Student: The target is a cyclic nucleotide-binding domain-containing protein from a Rhodospirillaceae bacterium.

Target sequence: MDMEQKSYSGGEIIFSEGDDGDSAFLVASGAVEISMMSEKGKEVLGTIKQGQMFGEMALISDKPRSATAAAASDTICILVPQIVFDSELKGSSALMQSLVINLIGHIRSLMGQLDDARKVPDVIFHRPTDHKTYTRDD

Starting minibinder sequence: SNIFDKLQGDLEILFSLLKEEKKAGNKGMVNILEMLISAVGMLQQYALVPDLKIDPKSFNELMKKLEKAKTAEERRKLIEDYAEEEKKKQ

Structure prediction before any mutation:
Amino acid sequence: MDMEQKSYSGGEIIFSEGDDGDSAFLVASGAVEISMMSEKGKEVLGTIKQGQMFGEMALISDKPRSATAAAASDTICILVPQIVFDSELKGSSALMQSLVINLIGHIRSLMGQLDDARKVPDVIFHRPTDHKTYTRDD
Amino acid sequence: SNIFDKLQGDLEILFSLLKEEKKAGNKGMVNILEMLISAVGMLQQYALVPDLKIDPKSFNELMKKLEKAKTAEERRKLIEDYAEEEKKKQ
């Protein structure tokens, strides 16, 4: 298994705004607060809860982290490094690899057009697929 | 050209690929596609309302609705309605 698990104490910084990033994170337990600094000081953008991912822009962008992620409580994350992302992609069909690579390139181009990456949060939220819940209740 | 519309094209491809990979049981690729879909959805929101702060819970609910939408116009309206609701919170 190529993904690793990391534990964080409440208040611990997972990554800071401006850092280079090469991994995404899945919250296995606990919660993560996402924030950034503005002219008005620290602004909390939201909280990532169990089963949600954050930091996945690092997998599709070469830009620094646009927000700070800190454990809101004792938190366990599963890390999805760039190398694991690349390995999953390489394990797919040649057509899928080409489509995903082209889509990532197109997304990067459009992101550049949307102005400063600091307006696009480093954290991308998506509905987690809770396989146990769906499988048990099918 | 309109960045929203270009991103909408990407979303349509991603949702089609996601449907097929879910059917095939390819969980690793499903996770990748869901991450890309989330990224595109967030960028579409920023293309329409660039100053809007994102609430993770409401954004996740938006992504569920976008997954069910069948046309670009439905998706644009969902994002516009989401942005209007989020503006009221700020």
């Amino acid at each position: 298994m190529d993904m690793e698990q990391k534990s964080y104490s409440g208040g611990e910084i997972i990554f800071s705004e401006g850092d280079d990033g090469d991994s995404a994170f899945l919250v296995a337990s606990g919660a993560v607060e996402i924030s950034m600094m503005s002219e008005k000081g620290k602004e909390v953008l939201g909280t990532i809860k169990q089963g949600q991912m954050f930091g996945e822009m690092a997998l599709i962008s070469d830009k620094p982290r646009s927000a700070t992620a800190a454990a809101a409580s004792d938190t366990i994350c599963i890390l999805v490094p760039q190398i694991v992302f690349d390995s999953e992609l390489k394990g797919s069909s040649a057509l899928m690899q080409s489509l995903v690579i082209n889509l990532i390139g197109h997304i990067r181009s459009l992101m550049g057009q949307l102005d400063d990456a600091r307006k696009v949060p480093d954290v991308i939220f998506h509905r987690p697929t809770d396989h146990k819940t769906y499988t048990r209740d099918d | 050209s309109n960045i929203f519309d270009k991103l909408q094209g990407d979303l349509e491809i991603l949702f089609s690929l996601l449907k097929e990979e879910k059917k095939a049981g390819n969980k690793g690729m499903v996770n990748i596609l869901e991450m890309l879909i989330s990224a595109v959805g967030m960028l579409q929101q920023y293309a329409l309302v660039p100053d809007l702060k994102i609430d993770p819970k409401s954004f996740n609910e938006l992504m569920k609705k976008l997954e069910k939408a069948k046309t670009a116009e439905e998706r644009r309206k969902l994002i516009e309605d989401y942005a209007e609701e989020e503006k009221k919170k700020q």

Tutor: Every structure and effect here rests on a computer prediction of the interface, not on measurement.

Student: The first trial is M35F. Binder M35, in helix 2, rests against target M53, E56, L59 and F85. Is this version a better binder than the starting one?

Tutor: No, it is predicted to be poorer, so the start remains the parent sequence. The variant has no reliable placement on the target. Perhaps a rigid ring fits badly where flexible methionine lies.

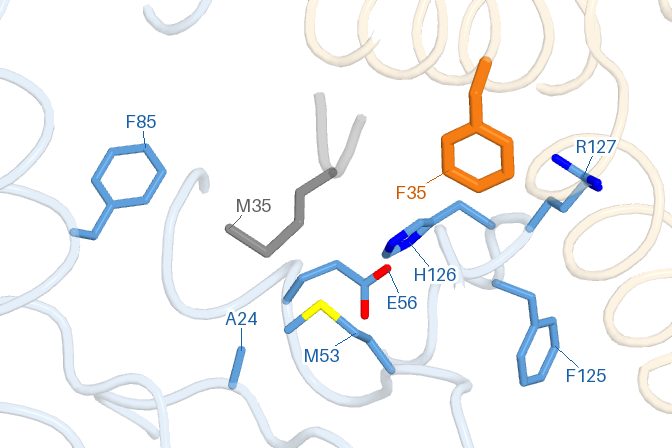
M35F near target M53, E56 and F85, with the old side chain gray, the new one orange and target residues blue. Dashes in these pictures mark polar contacts in a single prediction; the discussion ignores those that don't recur across predictions.

Student: Binder P50 sits in a loop with no lasting target contact. Does P50F make the binder stickier?

Tutor: No, it is modelled as less sticky, with an uncertain pose. There is no lost contact to explain this, though proline may help shape the loop.

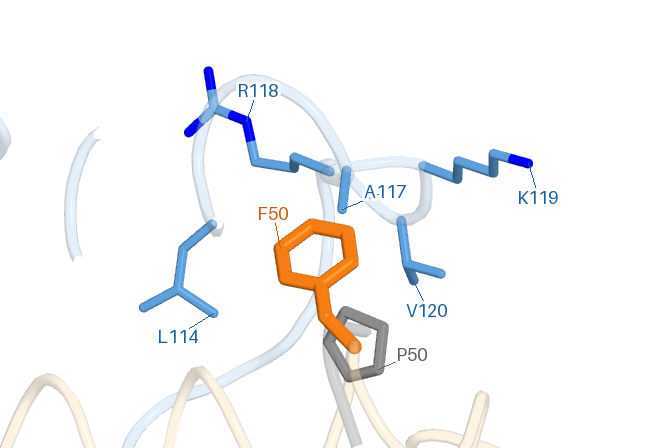
P50F beside target L114, R118 and V120.

Student: What happens to binding with M35F/G41V/I54F? Binder M35 has the same partners as before, G41 in helix 2 has no regular ones, and loop residue I54 touches target P121.

Tutor: Predicted binding improves, and this becomes the parent sequence. The binder shifts: F35 now meets target M3, A24, F25, L26, M53 and V80, and F54 meets A28 and I78, while V41 has no steady partner. The rings plausibly suit this largely nonpolar strand surface, but the trial cannot divide the credit.

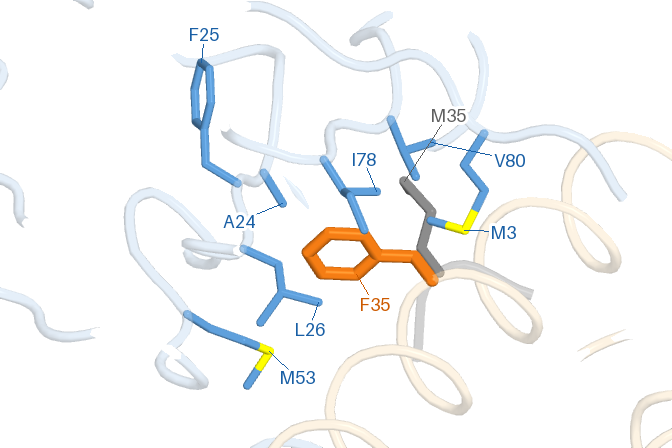
M35F among target M3, A24, F25, L26, M53 and V80.

Student: In binder helix 2, E34 touches target M1 and A39 touches target L26. Is the E34K/A39Y version a better binder than the parent sequence?

Tutor: No, it is predicted to be far poorer, with no dependable pose. Tyrosine may be too large beside target L26, although the charge reversal could also matter.

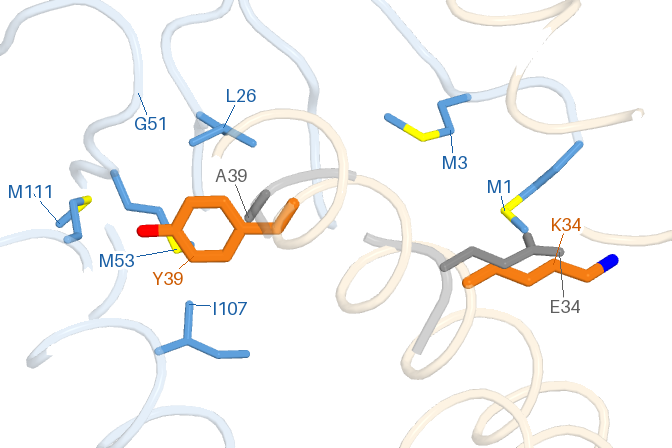
A39Y and E34K near target M1, L26 and M53.

Student: Does E34K alone, changing that neighbor of target M1, make the binder stickier?

Tutor: No, it is computed to be about equally sticky, and is not kept. K34 still touches target M1, and added contacts from binder M29 and F35 bring no clear benefit. That points to A39Y as the trouble in the pair.

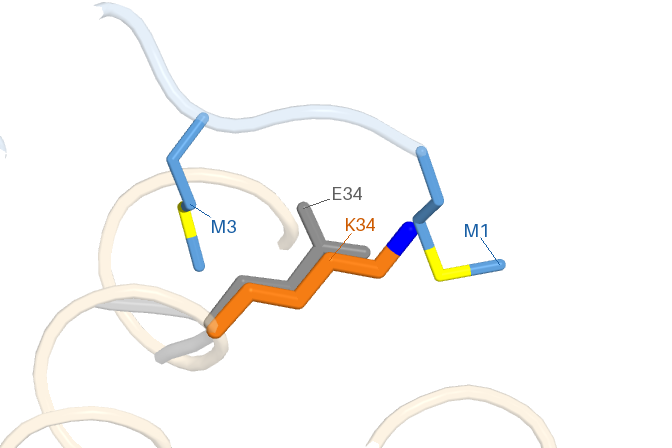
E34K beside target M1 and M3.

Student: What happens with G28L/Y46E/P56T? Binder G28 grazes target V84 and E88, and P56 in helix 3 grazes Q5. Y46 in helix 2 lies against target L114 and R118, with a backbone hydrogen bond to R118.

Tutor: Binding is expected to deteriorate sharply, and no clear pose emerges. Losing tyrosine's packing could contribute, as could replacing glycine and proline, which both influence backbone shape.

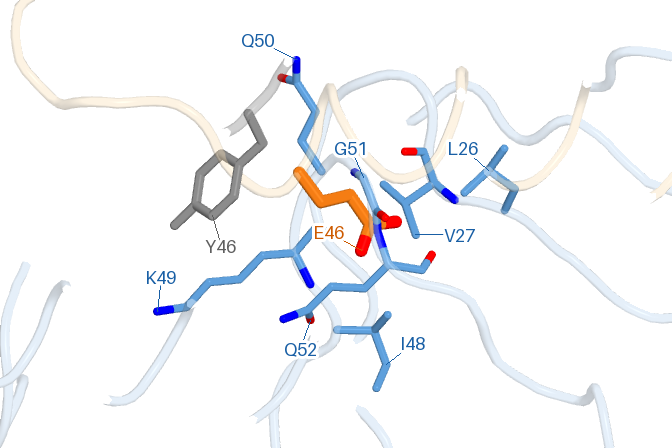
Y46E with target L26, Q50 and G51.

Student: Is M29F/Y46F/F54R a better binder? Binder M29 in helix 2 touches target L89 and M96, Y46 touches L114 and R118, and F54 covers A28 and I78.

Tutor: No, the prediction is much poorer and leaves the placement unresolved. A charged arginine on the nonpolar patch under F54 is one suspect, but no swap is isolated.

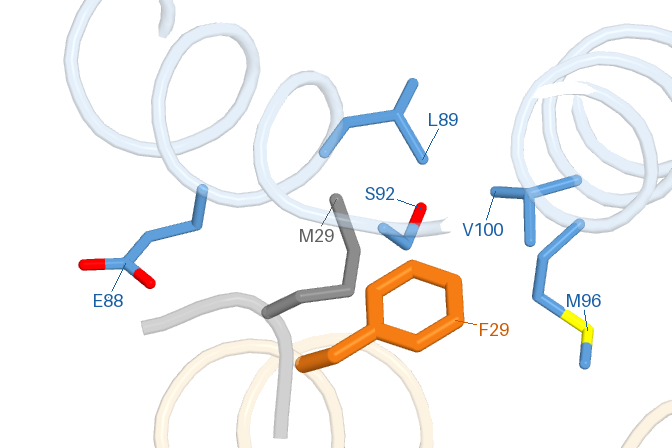
M29F near target L89, M96 and V100.

Student: Binder F35 nestles among target M3, A24, F25, L26, M53 and V80. Does reverting it with F35M make the binder stickier?

Tutor: No, it is modelled as less sticky, with no trustworthy pose. So phenylalanine helps alongside V41 and F54, although it hurts in the starting sequence. Its value probably depends on the shifted pose.

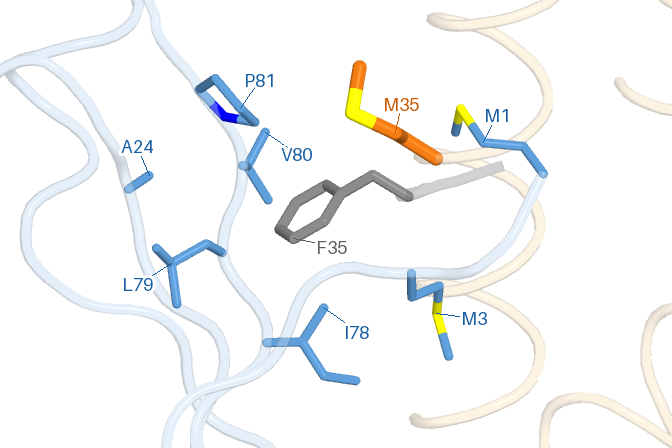
F35M near target M3, A24 and V80.

Student: What happens with M42F/Y46N? Binder M42 in helix 2 touches target L26 and A28, and Y46 still leans on L114 and R118.

Tutor: Predicted binding improves, and both swaps enter the parent sequence. F42 meets target L26, G51 and I78. N46 keeps the L114 contact and backbone bond, and adds a side-chain hydrogen bond to R118. Either the ring's packing or the amide's new bond could be responsible.

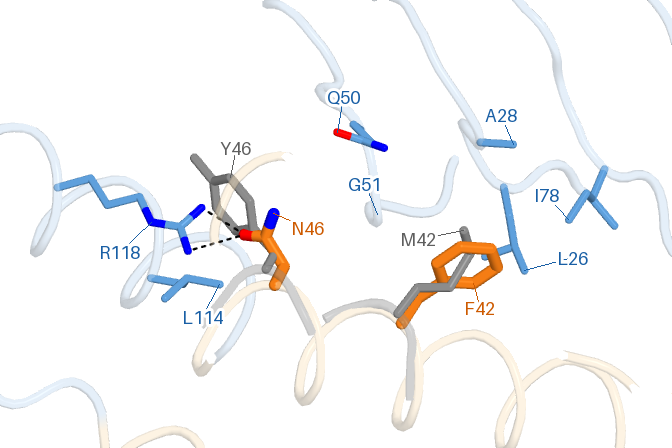
M42F and Y46N with target L26, I78, L114 and R118.

Student: Binder P50 now rests on target R118. Is the P50F version a better binder in this setting?

Tutor: No, it is predicted to be far poorer and cannot be placed reliably. This version of the loop may depend on proline's stiffness or lack room for the larger ring.

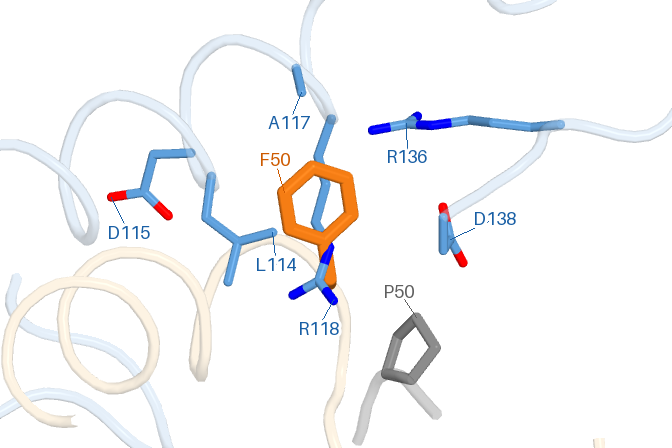
P50F near target L114, D115 and R118.

Student: Along helix 2, binder I32 touches target L59, A39 touches M53, F42 touches L26, G51 and I78, and L43 touches M111. Does I32V/A39V/F42M/L43V make it stickier?

Tutor: No, it is computed to be less sticky. V32 moves to target F85, V39 to L26, and M42 to L26 and A28, while V43 keeps M111. Binder L36 loses target I107. The valines may fit less snugly, and they favor helices less than the residues they replace.

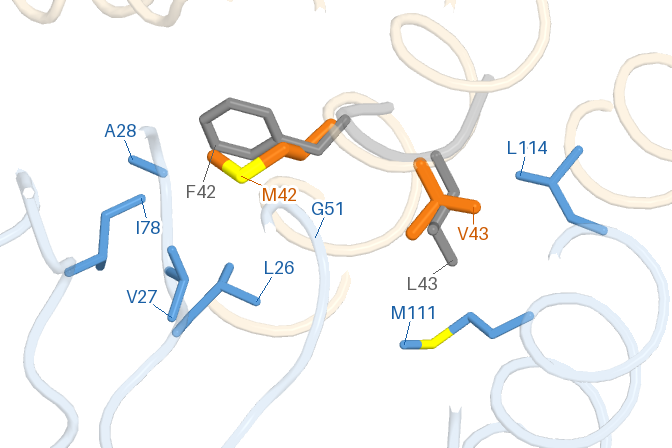
F42M and L43V near target L26, A28 and M111.

Student: What happens with N46L, given that binder N46 touches target L114 and hydrogen-bonds to R118?

Tutor: Binding is expected to deteriorate greatly, with the pose left in doubt. Leucine is similar in size, but its side chain cannot hydrogen-bond, which suggests that a polar group suits this spot beside R118.

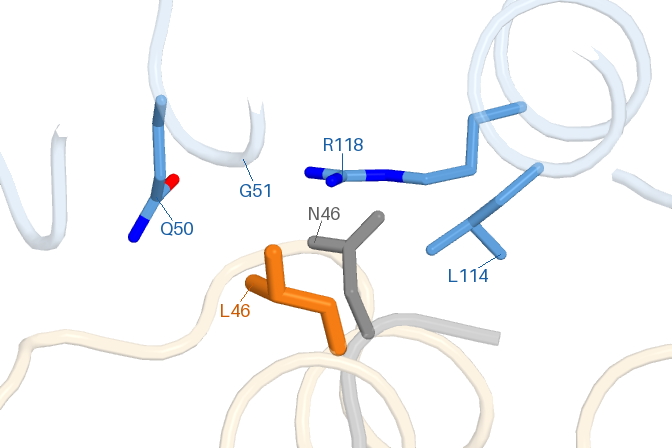
N46L with target Q50, L114 and R118.

Student: Binder S38 in helix 2 only brushes target M3 and L26. Is the S38A version a better binder?

Tutor: Yes, it is predicted to be better, and it becomes the parent sequence. A38 settles against target M3, though binder A39 loses its contact with M53. Alanine probably suits these greasy neighbors better than a hydroxyl does, and it also favors the helix.

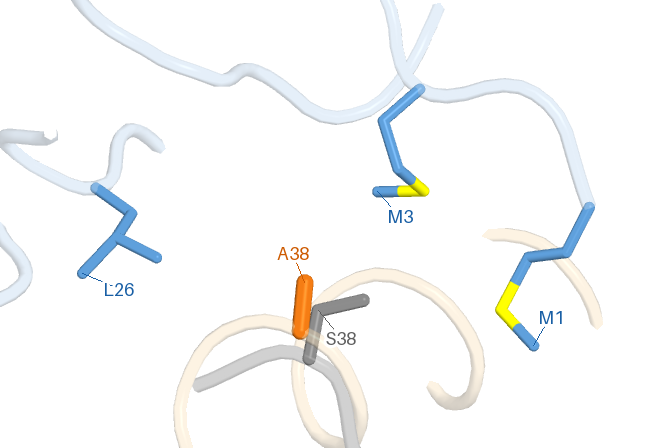
S38A beside target M1, M3 and L26.

Student: Does N31P/F35Y/L36Y/I37H make the binder stickier? Its N31 skims target V80 and Q82, F35 fills the site around F25 and M53, L36 touches I104 and I107, and I37 touches M1.

Tutor: No, it is modelled as far less sticky, without a convincing pose. Proline could disrupt helix 2, and the tyrosines bring bulk and hydroxyls into nonpolar surroundings. Their effects cannot be separated here.

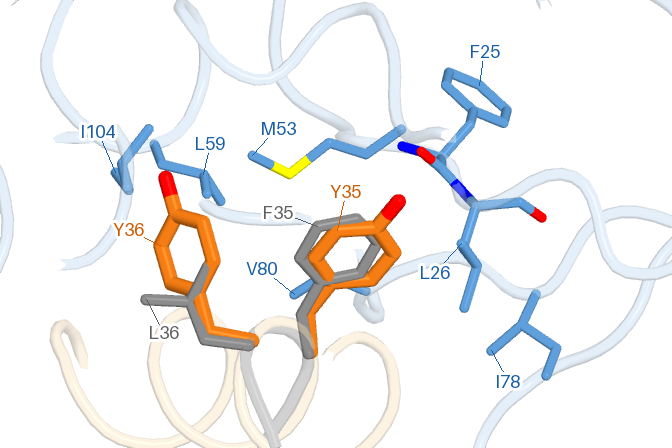
F35Y and L36Y among target F25, M53, L59 and I104.

Student: What happens with N26D/I32L/A39E? Binder loop residue N26 lightly touches target E88, I32 sits on L59, and A39 grazes L26.

Tutor: Predicted binding falls steeply, and the placement is uncertain. D26 might repel target E88, while E39 would push a charge toward a nonpolar surface. The part I32L plays is unknown.

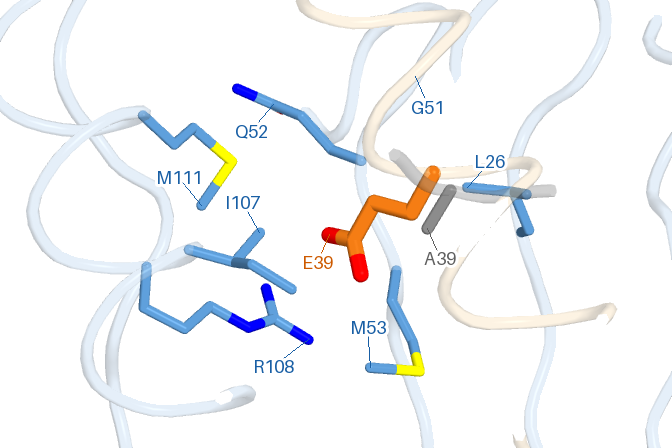
A39E near target L26, M53 and I107.

Student: Binder I3 in helix 1 touches target Q113 and L114, and L36 touches I104 and I107. Is I3L/L36A a better binder?

Tutor: No, it is expected to be much poorer, with no settled pose. Trimming L36 probably leaves a gap against the target helix, though the subtler I3L may contribute.

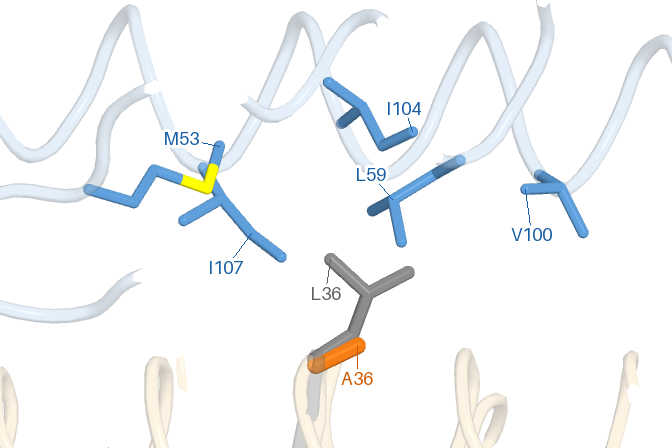
L36A near target V100, I104 and I107.

Student: Does E34K/F42M/A47V/P50F make the binder stickier? Its E34 touches target M1, F42 now touches L26, A28 and I78, A47 in helix 2 brushes L114 and R118, and P50 rests on R118.

Tutor: Yes, it is predicted to be far stickier, and all four swaps join the parent sequence. V47 packs against target L114, F50 against R118, and M42 against L26 and G51, while K34 only grazes M1. In the binder's loop, D51 replaces L52 in hydrogen-bonding to target Q50, and K53 reaches target S29. Binder N46 loses its side-chain bond to R118. Since P50F alone hurts in both earlier settings, the accompanying changes may let the loop accommodate the ring.

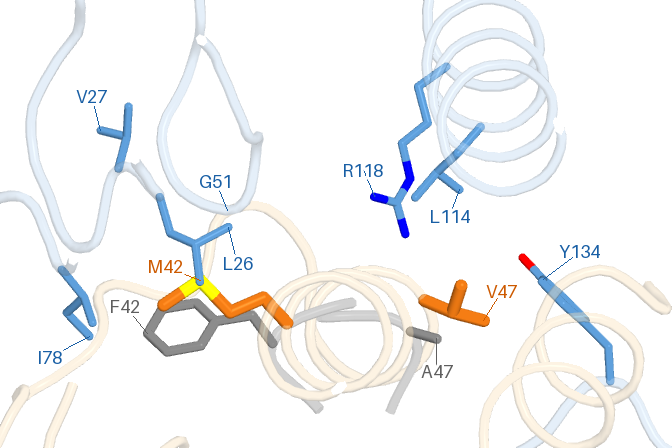
F42M and A47V with target L26, G51, L114 and R118.

Student: What happens with A38D/L52F/K53V/F54Y? Binder A38 touches target M3, L52 skims Q50, and K53 touches S29. F54 lies on target A28 and G51, bonding backbone to backbone with A28.

Tutor: Computed binding deteriorates severely, and no reliable pose appears. Aspartate puts a charge where alanine is preferred even to serine, and the other swaps may unsettle the loop.

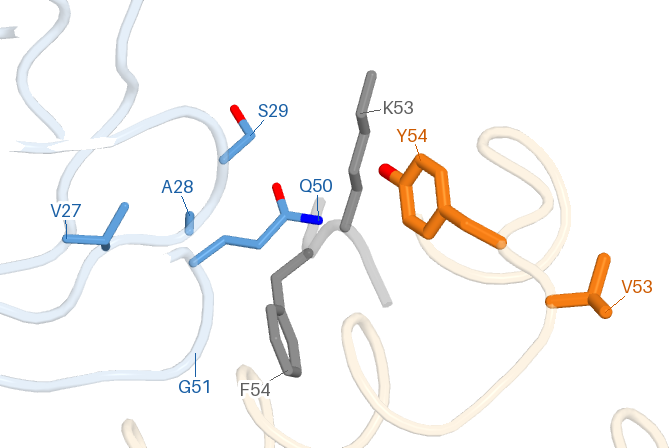
F54Y and K53V beside target A28, S29 and G51.

Student: Is F35Y/F50K/R76T/E84Q a better binder? Binder F35 sits among target A24, F25, L26, M53, L59 and V80, and F50 lies on R118. R76 and E84, in binder helix 4, make no consistent contact.

Tutor: No, it is predicted to be far poorer, with an unresolved pose. Burying the Y35 hydroxyl may be costly, and K50 may repel target R118. An effect of the helix 4 swaps on the fold cannot be excluded.

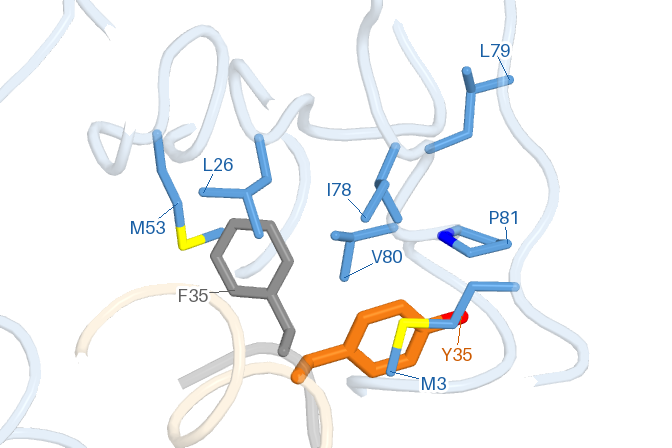
F35Y among target L26, M53 and V80.

Student: Which design is best overall?

Tutor: The one carrying E34K/M35F/S38A/G41V/Y46N/A47V/P50F/I54F. It is predicted to bind far better than the start, with a confidently modelled interface.

Its sequence is: SNIFDKLQGDLEILFSLLKEEKKAGNKGMVNILKFLIAAVVMLQQNVLVFDLKFDPKSFNELMKKLEKAKTAEERRKLIEDYAEEEKKKQ

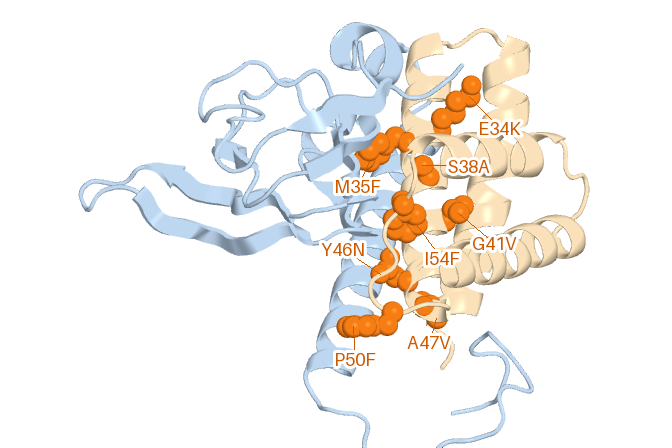
The whole final complex, with the target pale blue, the binder pale orange and side chains that differ from the start as orange spheres.

Student: What does this target want from a binder?

Tutor: The predictions favor a mostly nonpolar helix 2 that bridges the target's strands and helices. On the strand side, binder F35 supplies a plain aromatic ring, helpful in the company of V41 and F54. Small alanines suit 38 and 39, and methionine or phenylalanine at 42 covers target L26. On the helical side, binder M29, I32, L36, V40, L43 and V47 supply nonpolar packing. Helix 1 extends that surface with I3, L7, L14 and L17, and its D10 hydrogen-bonds to target H106.

Around the loop, the predictions favor asparagine over leucine at binder 46, D51 bonding to target Q50, and F54 against target A28. F50 is favored only in combination with other swaps. They disfavor bulk at 39 and, on the weaker evidence of combined swaps, charge at 38, 39 or 54, tyrosine at 35, and a much smaller or larger side chain at 36.